An arginine in a loop of the xylose isomerase-like TIM barrel domain-containing protein from Herbaspirillum marks this site. The starting nanobody holds it with a salt bridge and a backbone hydrogen bond from CDR1, while CDR2 and CDR3 meet at a nearby strand tyrosine.

Target sequence: MSPVLVAASAYGADLVRRVGHADLVHVVAAAGASGFEIRRELFNGAEDLPALRALLDQHKLYSVYSAPIEMFRADGKFDREQIETAMDEAQQIGARYLKVSLGHFSAASDLQSLLRFVSQAPVEVLLENDQTPQGGRLEPIVSFFSLCTGNGYAFGMTFDMGNWRWNGVDPELAARTLAPHVRYVHCKGVRDDKGRLKAVPLQAQDTDWQQPIAHFPKGILRAIEFPLVDSDLEEVTHRYVAMLAAV

Starting nanobody: EVQLQASGGGFVQPGGSLRLSCAASGANLRFYDKGWFRQAPGKEREFVSAIEGGSNGRHYYADSVKGRFTISRDNSKNTVYLQMNSLRAEDTATYYCAWSSTPNIRYSADYWGQGTQVTVSS

Modelled complex:
Amino acid sequence: MSPVLVAASAYGADLVRRVGHADLVHVVAAAGASGFEIRRELFNGAEDLPALRALLDQHKLYSVYSAPIEMFRADGKFDREQIETAMDEAQQIGARYLKVSLGHFSAASDLQSLLRFVSQAPVEVLLENDQTPQGGRLEPIVSFFSLCTGNGYAFGMTFDMGNWRWNGVDPELAARTLAPHVRYVHCKGVRDDKGRLKAVPLQAQDTDWQQPIAHFPKGILRAIEFPLVDSDLEEVTHRYVAMLAAV
Amino acid sequence: EVQLQASGGGFVQPGGSLRLSCAASGANLRFYDKGWFRQAPGKEREFVSAIEGGSNGRHYYADSVKGRFTISRDNSKNTVYLQMNSLRAEDTATYYCAWSSTPNIRYSADYWGQGTQVTVSS
């Protein structure tokens, strides 16, 4: 059975900001999940990160810390200050990974400053393909990993199967191309709703979402990143955890 | 190309101690989960111990070795250790180290060492 995380956004921003991540740890654990993805953008300002870590450790849950920040600024420079702040938070949480976006990467970008930073960092940084043009296109991401590998650094990736749709990238091609770098998978469906793309729950009988995962190592960490809408959050979470764990 | 070299096995009397080492080469693997498994003749490979990568650094032990074995790591040397104390005849096995990029080393691992023999006999 493969380990499944729940991204906090699955419970909706309003709920998470109202009750806080810590109050949801019990639901995630009771649902049989292996971990919880903590989302910085869902903080309400009352967070106690060491206390959150203690709860996660008590329940033996992995955590991933997701911060909506870019490694490379629009001018191509490494955004050290933002990444350092997020790294300190990830360390306080005890996160297995710090998940961030690529940003405005090009051949002129200061890759060496990033690599020096991550080589000494206490938490592994994962690049996620996001929905933006700068951070969700295949070529810049492939170029980034190629240059990291050429510099002797095995940079890891969060592969979001749904985000590729925002930039017209084939998720199967992306999975085949990027598989050596993938450490963690965000799972969601995507639907066009009145000209806007939206994340939707996966359907068990639809195997198209399973094809990208087949390129990754068995037992790769995978997360529910779609809305879990139900009056019984534990039951709905358990059902989708079981579905994702079986793939 | 990543390679794992396990060492430190040998012959020891019951109640004795051994320290196993597993060094990785070929990549920066300090964030990998690291573990030890063992296989006695005619038996399936079984989990012994693991240490998680990253800042958490949690340790796990099989019930049969808890309190007697201690896992540790030295990230600067890309090495994981298993200190085995109070050894018993039932600990006789080939010990394999395993390294995993994902936090599920019990389910699968990316790299395996060649093994080192531990024999506990009077």

The arginine is target R96 and the tyrosine is target Y62. Numbering runs sequentially along each chain, not by an antibody scheme. Every structure here is a prediction, and every binding outcome is computed rather than measured. Each round modifies the template, the best design so far.

## Round 1: positions 58 and 104

R58→Q with N104→S is predicted to impair binding. In the template, binder R58 rests against target K60, while binder N104 touches target P3 and hydrogen-bonds to the G219 backbone. The shorter replacements may not reach these partners, but the variant cannot be placed reliably enough to tell.

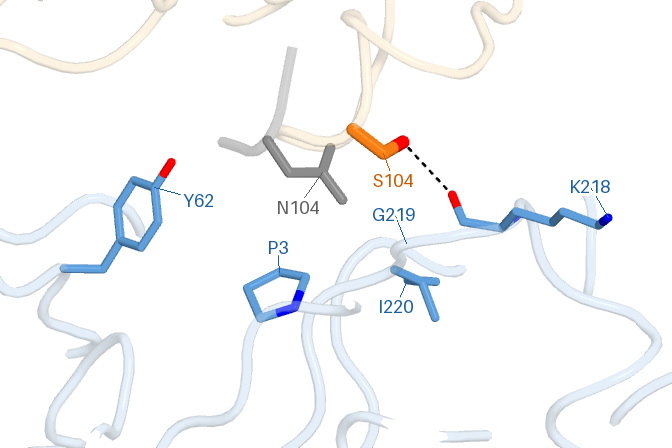
N104→S near target P3, Y62 and G219, with the old side chain gray, the new one orange and target residues blue. These views use one predicted model apiece and draw its polar contacts as dashes; the discussion ignores those that don't recur across predictions.

## Round 2: positions 31 and 33

F31→H with D33→E is predicted to be strongly deleterious. Binder F31 lies across target P122, V123 and E124, and binder D33 makes the salt bridge to R96. The new pose is uncertain, though a more polar ring and a longer acid could each disturb this fit.

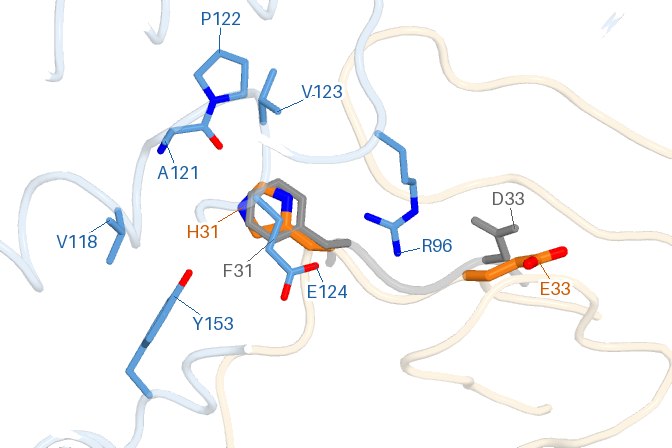
F31→H and D33→E beside target R96, P122, V123 and E124.

## Round 3: positions 31 and 54

With F31→L and G54→A, predicted affinity decreases sharply, and no dependable pose emerges. Leucine is hydrophobic but lacks the flat face that binder F31 offers target P122 through E124. Binder G54 has no stable contact, yet alanine could restrict its loop, so either substitution may be responsible.

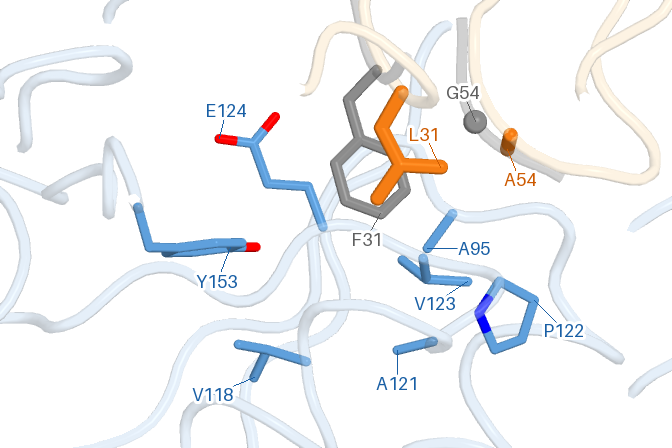
F31→L and G54→A, shown with target A95, P122, V123 and E124.

## Round 4: positions 58 and 102

R58→Q with T102→Y is predicted to be deleterious. Binder T102 sits against target I220, where a tyrosine ring may be too bulky, and glutamine may give up the contact with target K60. Both remain guesses because the model does not settle on a pose.

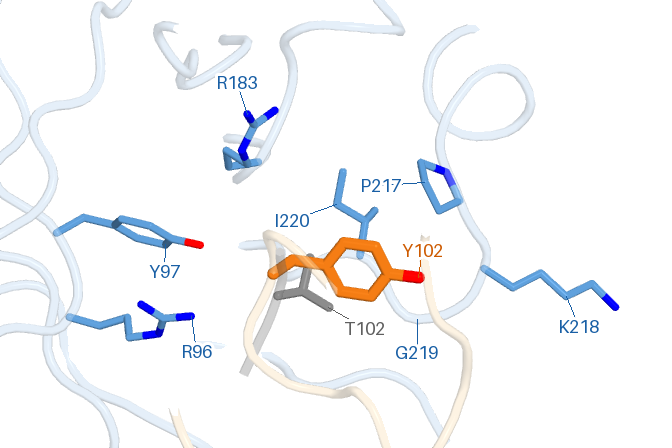
T102→Y among target Y97, R183, P217 and I220.

## Round 5: positions 56 and 106

Predicted affinity decreases with N56→G and R106→E. Glycine removes the amide with which binder N56 can hydrogen-bond to target R53. Binder R106 has no consistent partner and the variant's placement is unclear, so contacts say little about the charge reversal.

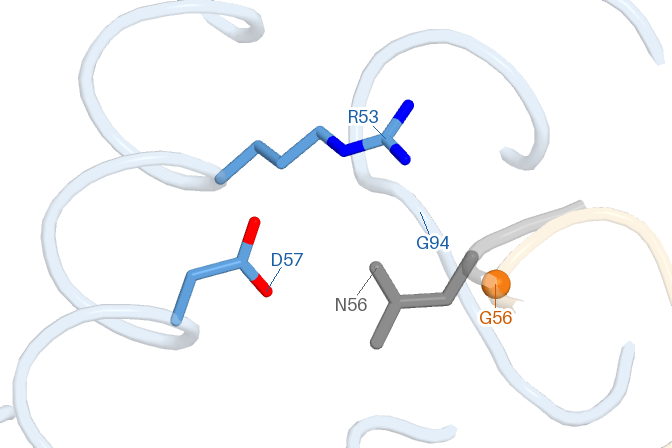
N56→G near target R53, D57 and G94.

## Round 6: positions 33 and 101

D33→E with S101→D is predicted to impair binding. Binder S101 lies against target R183, and its backbone hydrogen-bonds to target Y97. An acid beside R183 looks complementary, but no trustworthy pose supports that pairing. This second setback involving E33 suggests that the bridge to target R96 prefers aspartate's length.

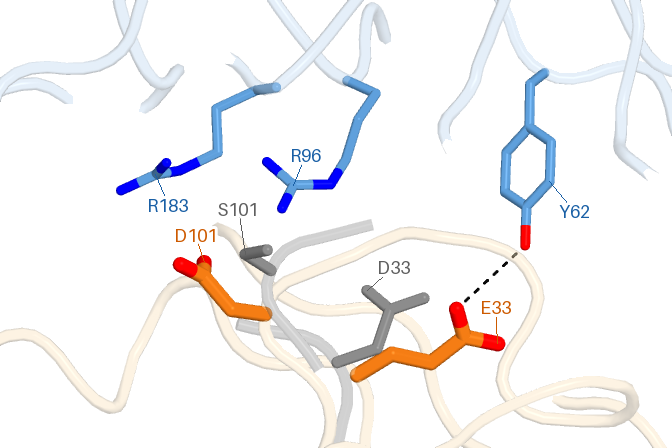
D33→E and S101→D with target Y62, R96 and R183.

## Round 7: positions 102 and 104

T102→I with N104→G is predicted to improve binding, and this variant replaces the starting design as the template. Binder I102 keeps threonine's contact with target I220 and adds R183 and P217, plausibly because it offers more nonpolar surface. G104 gives up target P3 and G219.

Elsewhere, binder N28 gains target G152 and Y153 and binder Y32 gains A154, while CDR3 loses its contact with target M1 and its hydrogen bond to K218. Neither substitution can be credited alone.

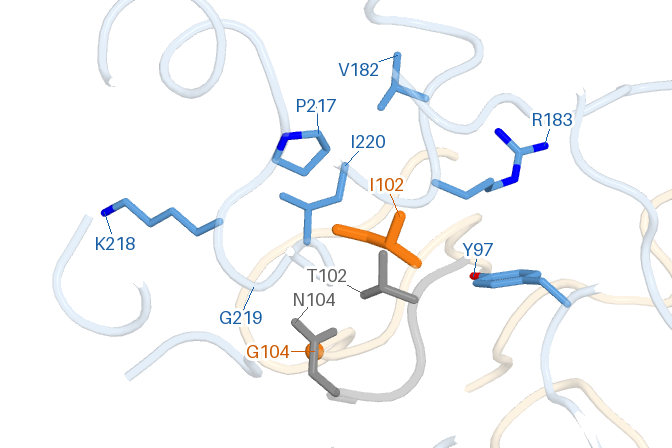
T102→I and N104→G beside target R183, P217, G219 and I220.

## Round 8: positions 53 and 103

G53→D with P103→I is predicted to be beneficial, and both are carried forward. Binder D53, like the glycine, only grazes target R96, although their opposite charges may attract. Binder I103 retains proline's contacts with target Y62 and R96 but loses L221, and CDR1 loses target P122 and A154. The contacts do not explain the gain.

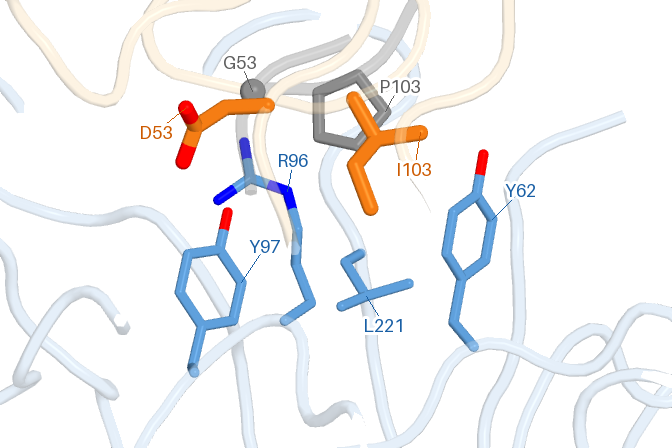
G53→D and P103→I with target Y62, R96, Y97 and L221.

## Round 9: positions 52 and 58

E52→D with R58→Y is predicted to impair binding severely. In the template, binder E52 and R58 both hydrogen-bond to target Y62. D52 trades that bond for a salt bridge to target R96, while Y58 turns to target L56, D57, K60 and L61. The new contacts apparently fail to offset losses that include the Y62 bonds and binder S101's contact with target R183.

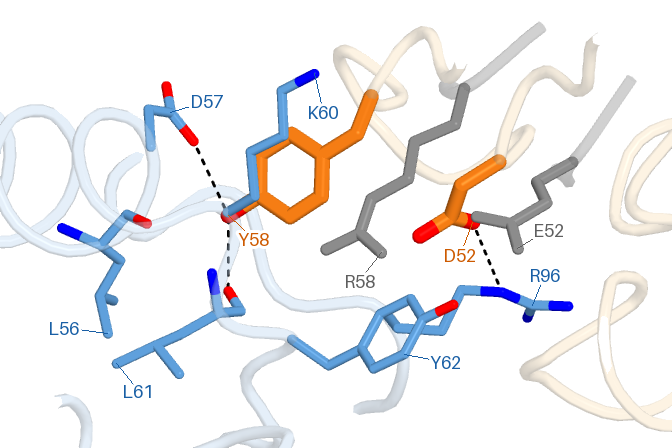
E52→D and R58→Y among target D57, K60, L61, Y62 and R96.

## Round 10: positions 52 and 101

With E52→D and S101→K, predicted affinity decreases steeply. The shorter binder D52 scarcely reaches target Y62, and binder R58 leaves that ring for target D57 and L61. Binder K101 gains a salt bridge to target E124 but brings its positive charge close to R183. Either the weakened hold on Y62 or this repulsion could account for the result.

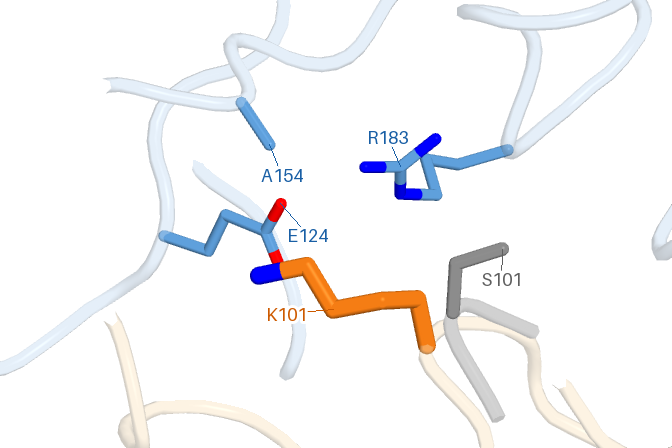
S101→K near target E124, A154 and R183.

## Round 11: positions 53 and 55

D53→H with S55→D is predicted to be deleterious. Binder H53 turns a glancing contact with target R96 into packing and a hydrogen bond, while D55 loses serine's faint contact with target R53. Removing a negative charge near R96 may matter, but the contacts alone give no clear cause.

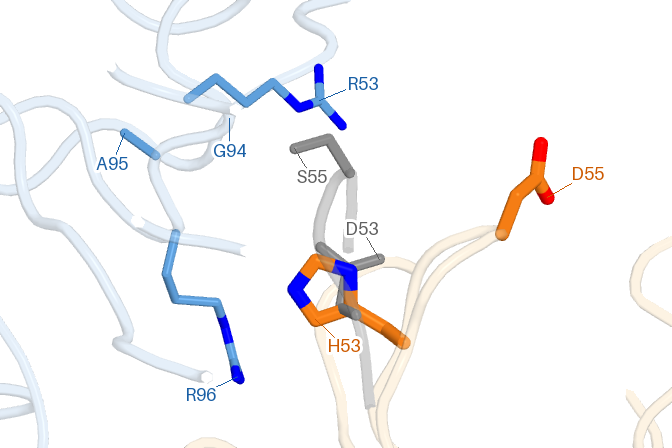
D53→H and S55→D beside target R53, G94, A95 and R96.

## Round 12: positions 53 and 101

D53→W with S101→Y is predicted to impair binding greatly. Small binder residues near target R96 and R183 both become large aromatics. Crowding is a reasonable inference, although the modelled complex is too uncertain to locate a clash.

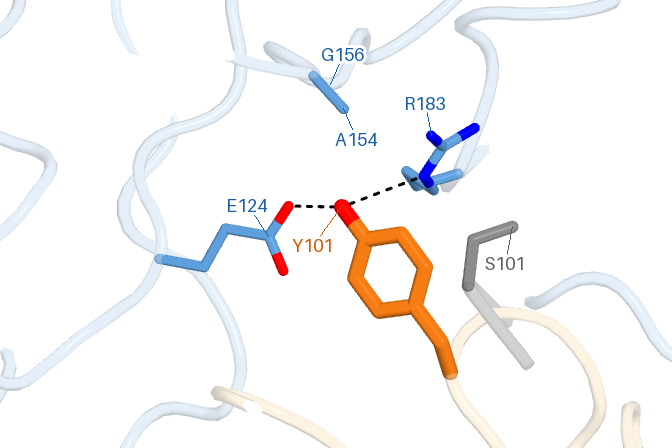
S101→Y with target E124, A154, G156 and R183.

## Round 13: positions 29 and 101

L29→P with S101→G is predicted to be highly deleterious. Binder G101 only brushes target R183, against which serine sits snugly. Binder P29 loses leucine's marginal contact with target A154, and neighbouring N28 loses its backbone bond to target G152, perhaps because proline reshapes CDR1.

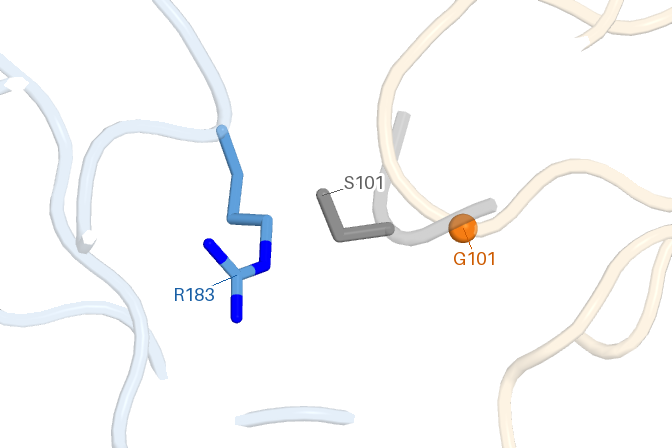
S101→G beside target R183.

## Round 14: positions 101 and 103

Predicted affinity increases with S101→K and I103→V, making this the template. Binder K101 keeps the contact with target R183 and adds a hydrogen bond to it through its own backbone. V103 holds target Y62 and R96 and recovers L221. Binder F31 regains target P122, although I102 loses target I220 and N28 its backbone-to-backbone bond with target G152.

Lysine is evidently acceptable here, which points toward E52→D as the problem in round 10 without proving it.

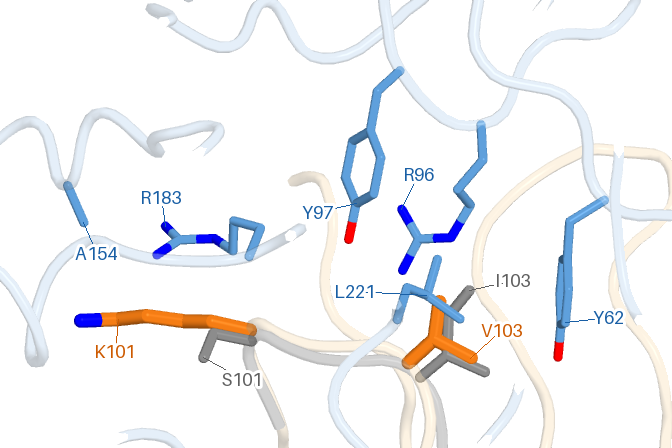
S101→K and I103→V among target Y62, R96, R183 and L221.

## Round 15: positions 28 and 103

N28→T with V103→I is predicted to impair binding. Binder T28 preserves asparagine's contacts with target G152 and Y153. I103 again lacks target L221, and binder F31 again loses target P122, as in round 8. Isoleucine's extra carbon may shift how the nanobody sits, though an effect of T28 cannot be excluded.

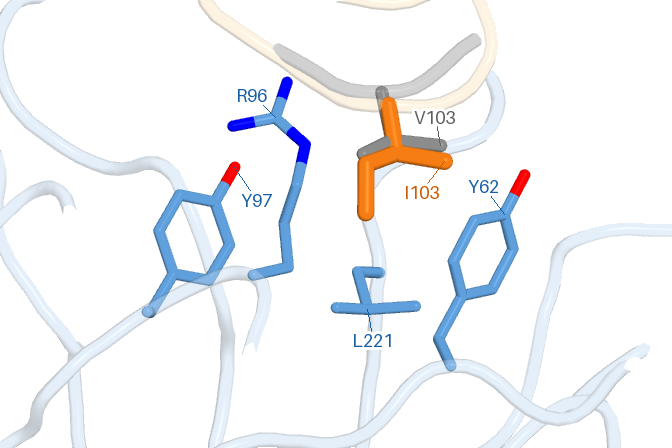
V103→I with target Y62, R96, Y97 and L221.

## Round 16: positions 52 and 58

On the current template, E52→D with R58→Y is predicted to be deleterious. This time binder D52 keeps the hydrogen bond to target Y62, but Y58 abandons that ring to lie along target D57, K60 and L61. Binder N28 also loses target Y153. The retained bond may explain why the penalty is milder than in round 9.

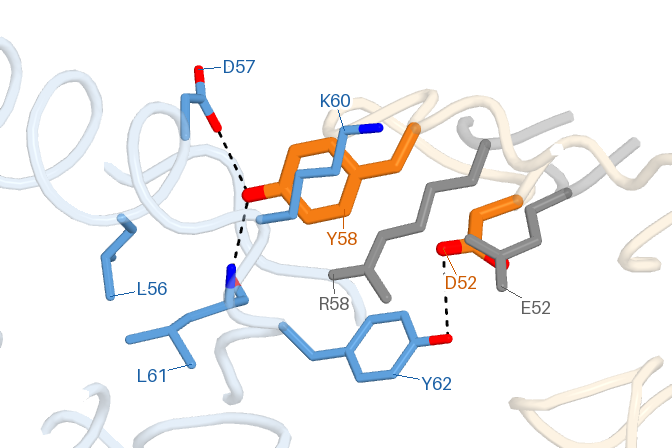
E52→D and R58→Y near target D57, K60, L61 and Y62.

## The resulting design

The round 14 design is the best overall and is predicted to bind far better than the start. It carries G53→D, S101→K, T102→I, P103→V and N104→G.

Final nanobody: EVQLQASGGGFVQPGGSLRLSCAASGANLRFYDKGWFRQAPGKEREFVSAIEDGSNGRHYYADSVKGRFTISRDNSKNTVYLQMNSLRAEDTATYYCAWSKIVGIRYSADYWGQGTQVTVSS

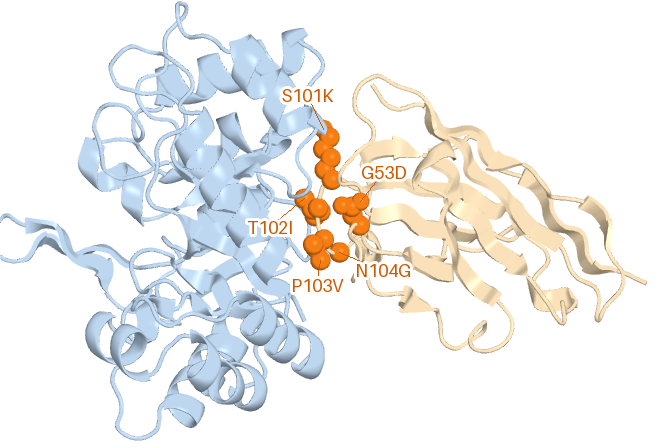
The whole final complex, with the target pale blue, the binder pale orange and side chains that differ from the start as orange spheres.

## What this target wants

Because substitutions come in pairs, preferences at single positions are inferences. In CDR3, the predictions favor branched aliphatic side chains: isoleucine at 102 against target R183 and P217, and valine at 103 against target Y62, R96 and L221. Lysine at 101, lying along target R183, and glycine at 104 accompany them.

In CDR1, they favor keeping phenylalanine at 31 over target P122 through E124 and aspartate at 33 paired with target R96, while binder N28 and R30 hydrogen-bond to the target backbone. In CDR2, they favor the long polar side chains of E52 and R58 around target Y62, a small acid at 53 and a hydrogen-bonding amide at 56.

The predictions argue against shortening binder E52, lengthening D33, or replacing F31 or R58. Variants with aromatics at 53, 101 or 102, or with proline at 29 and glycine at 101, also fare poorly. Extra contacts around target D57 are not expected to compensate for a looser hold on Y62.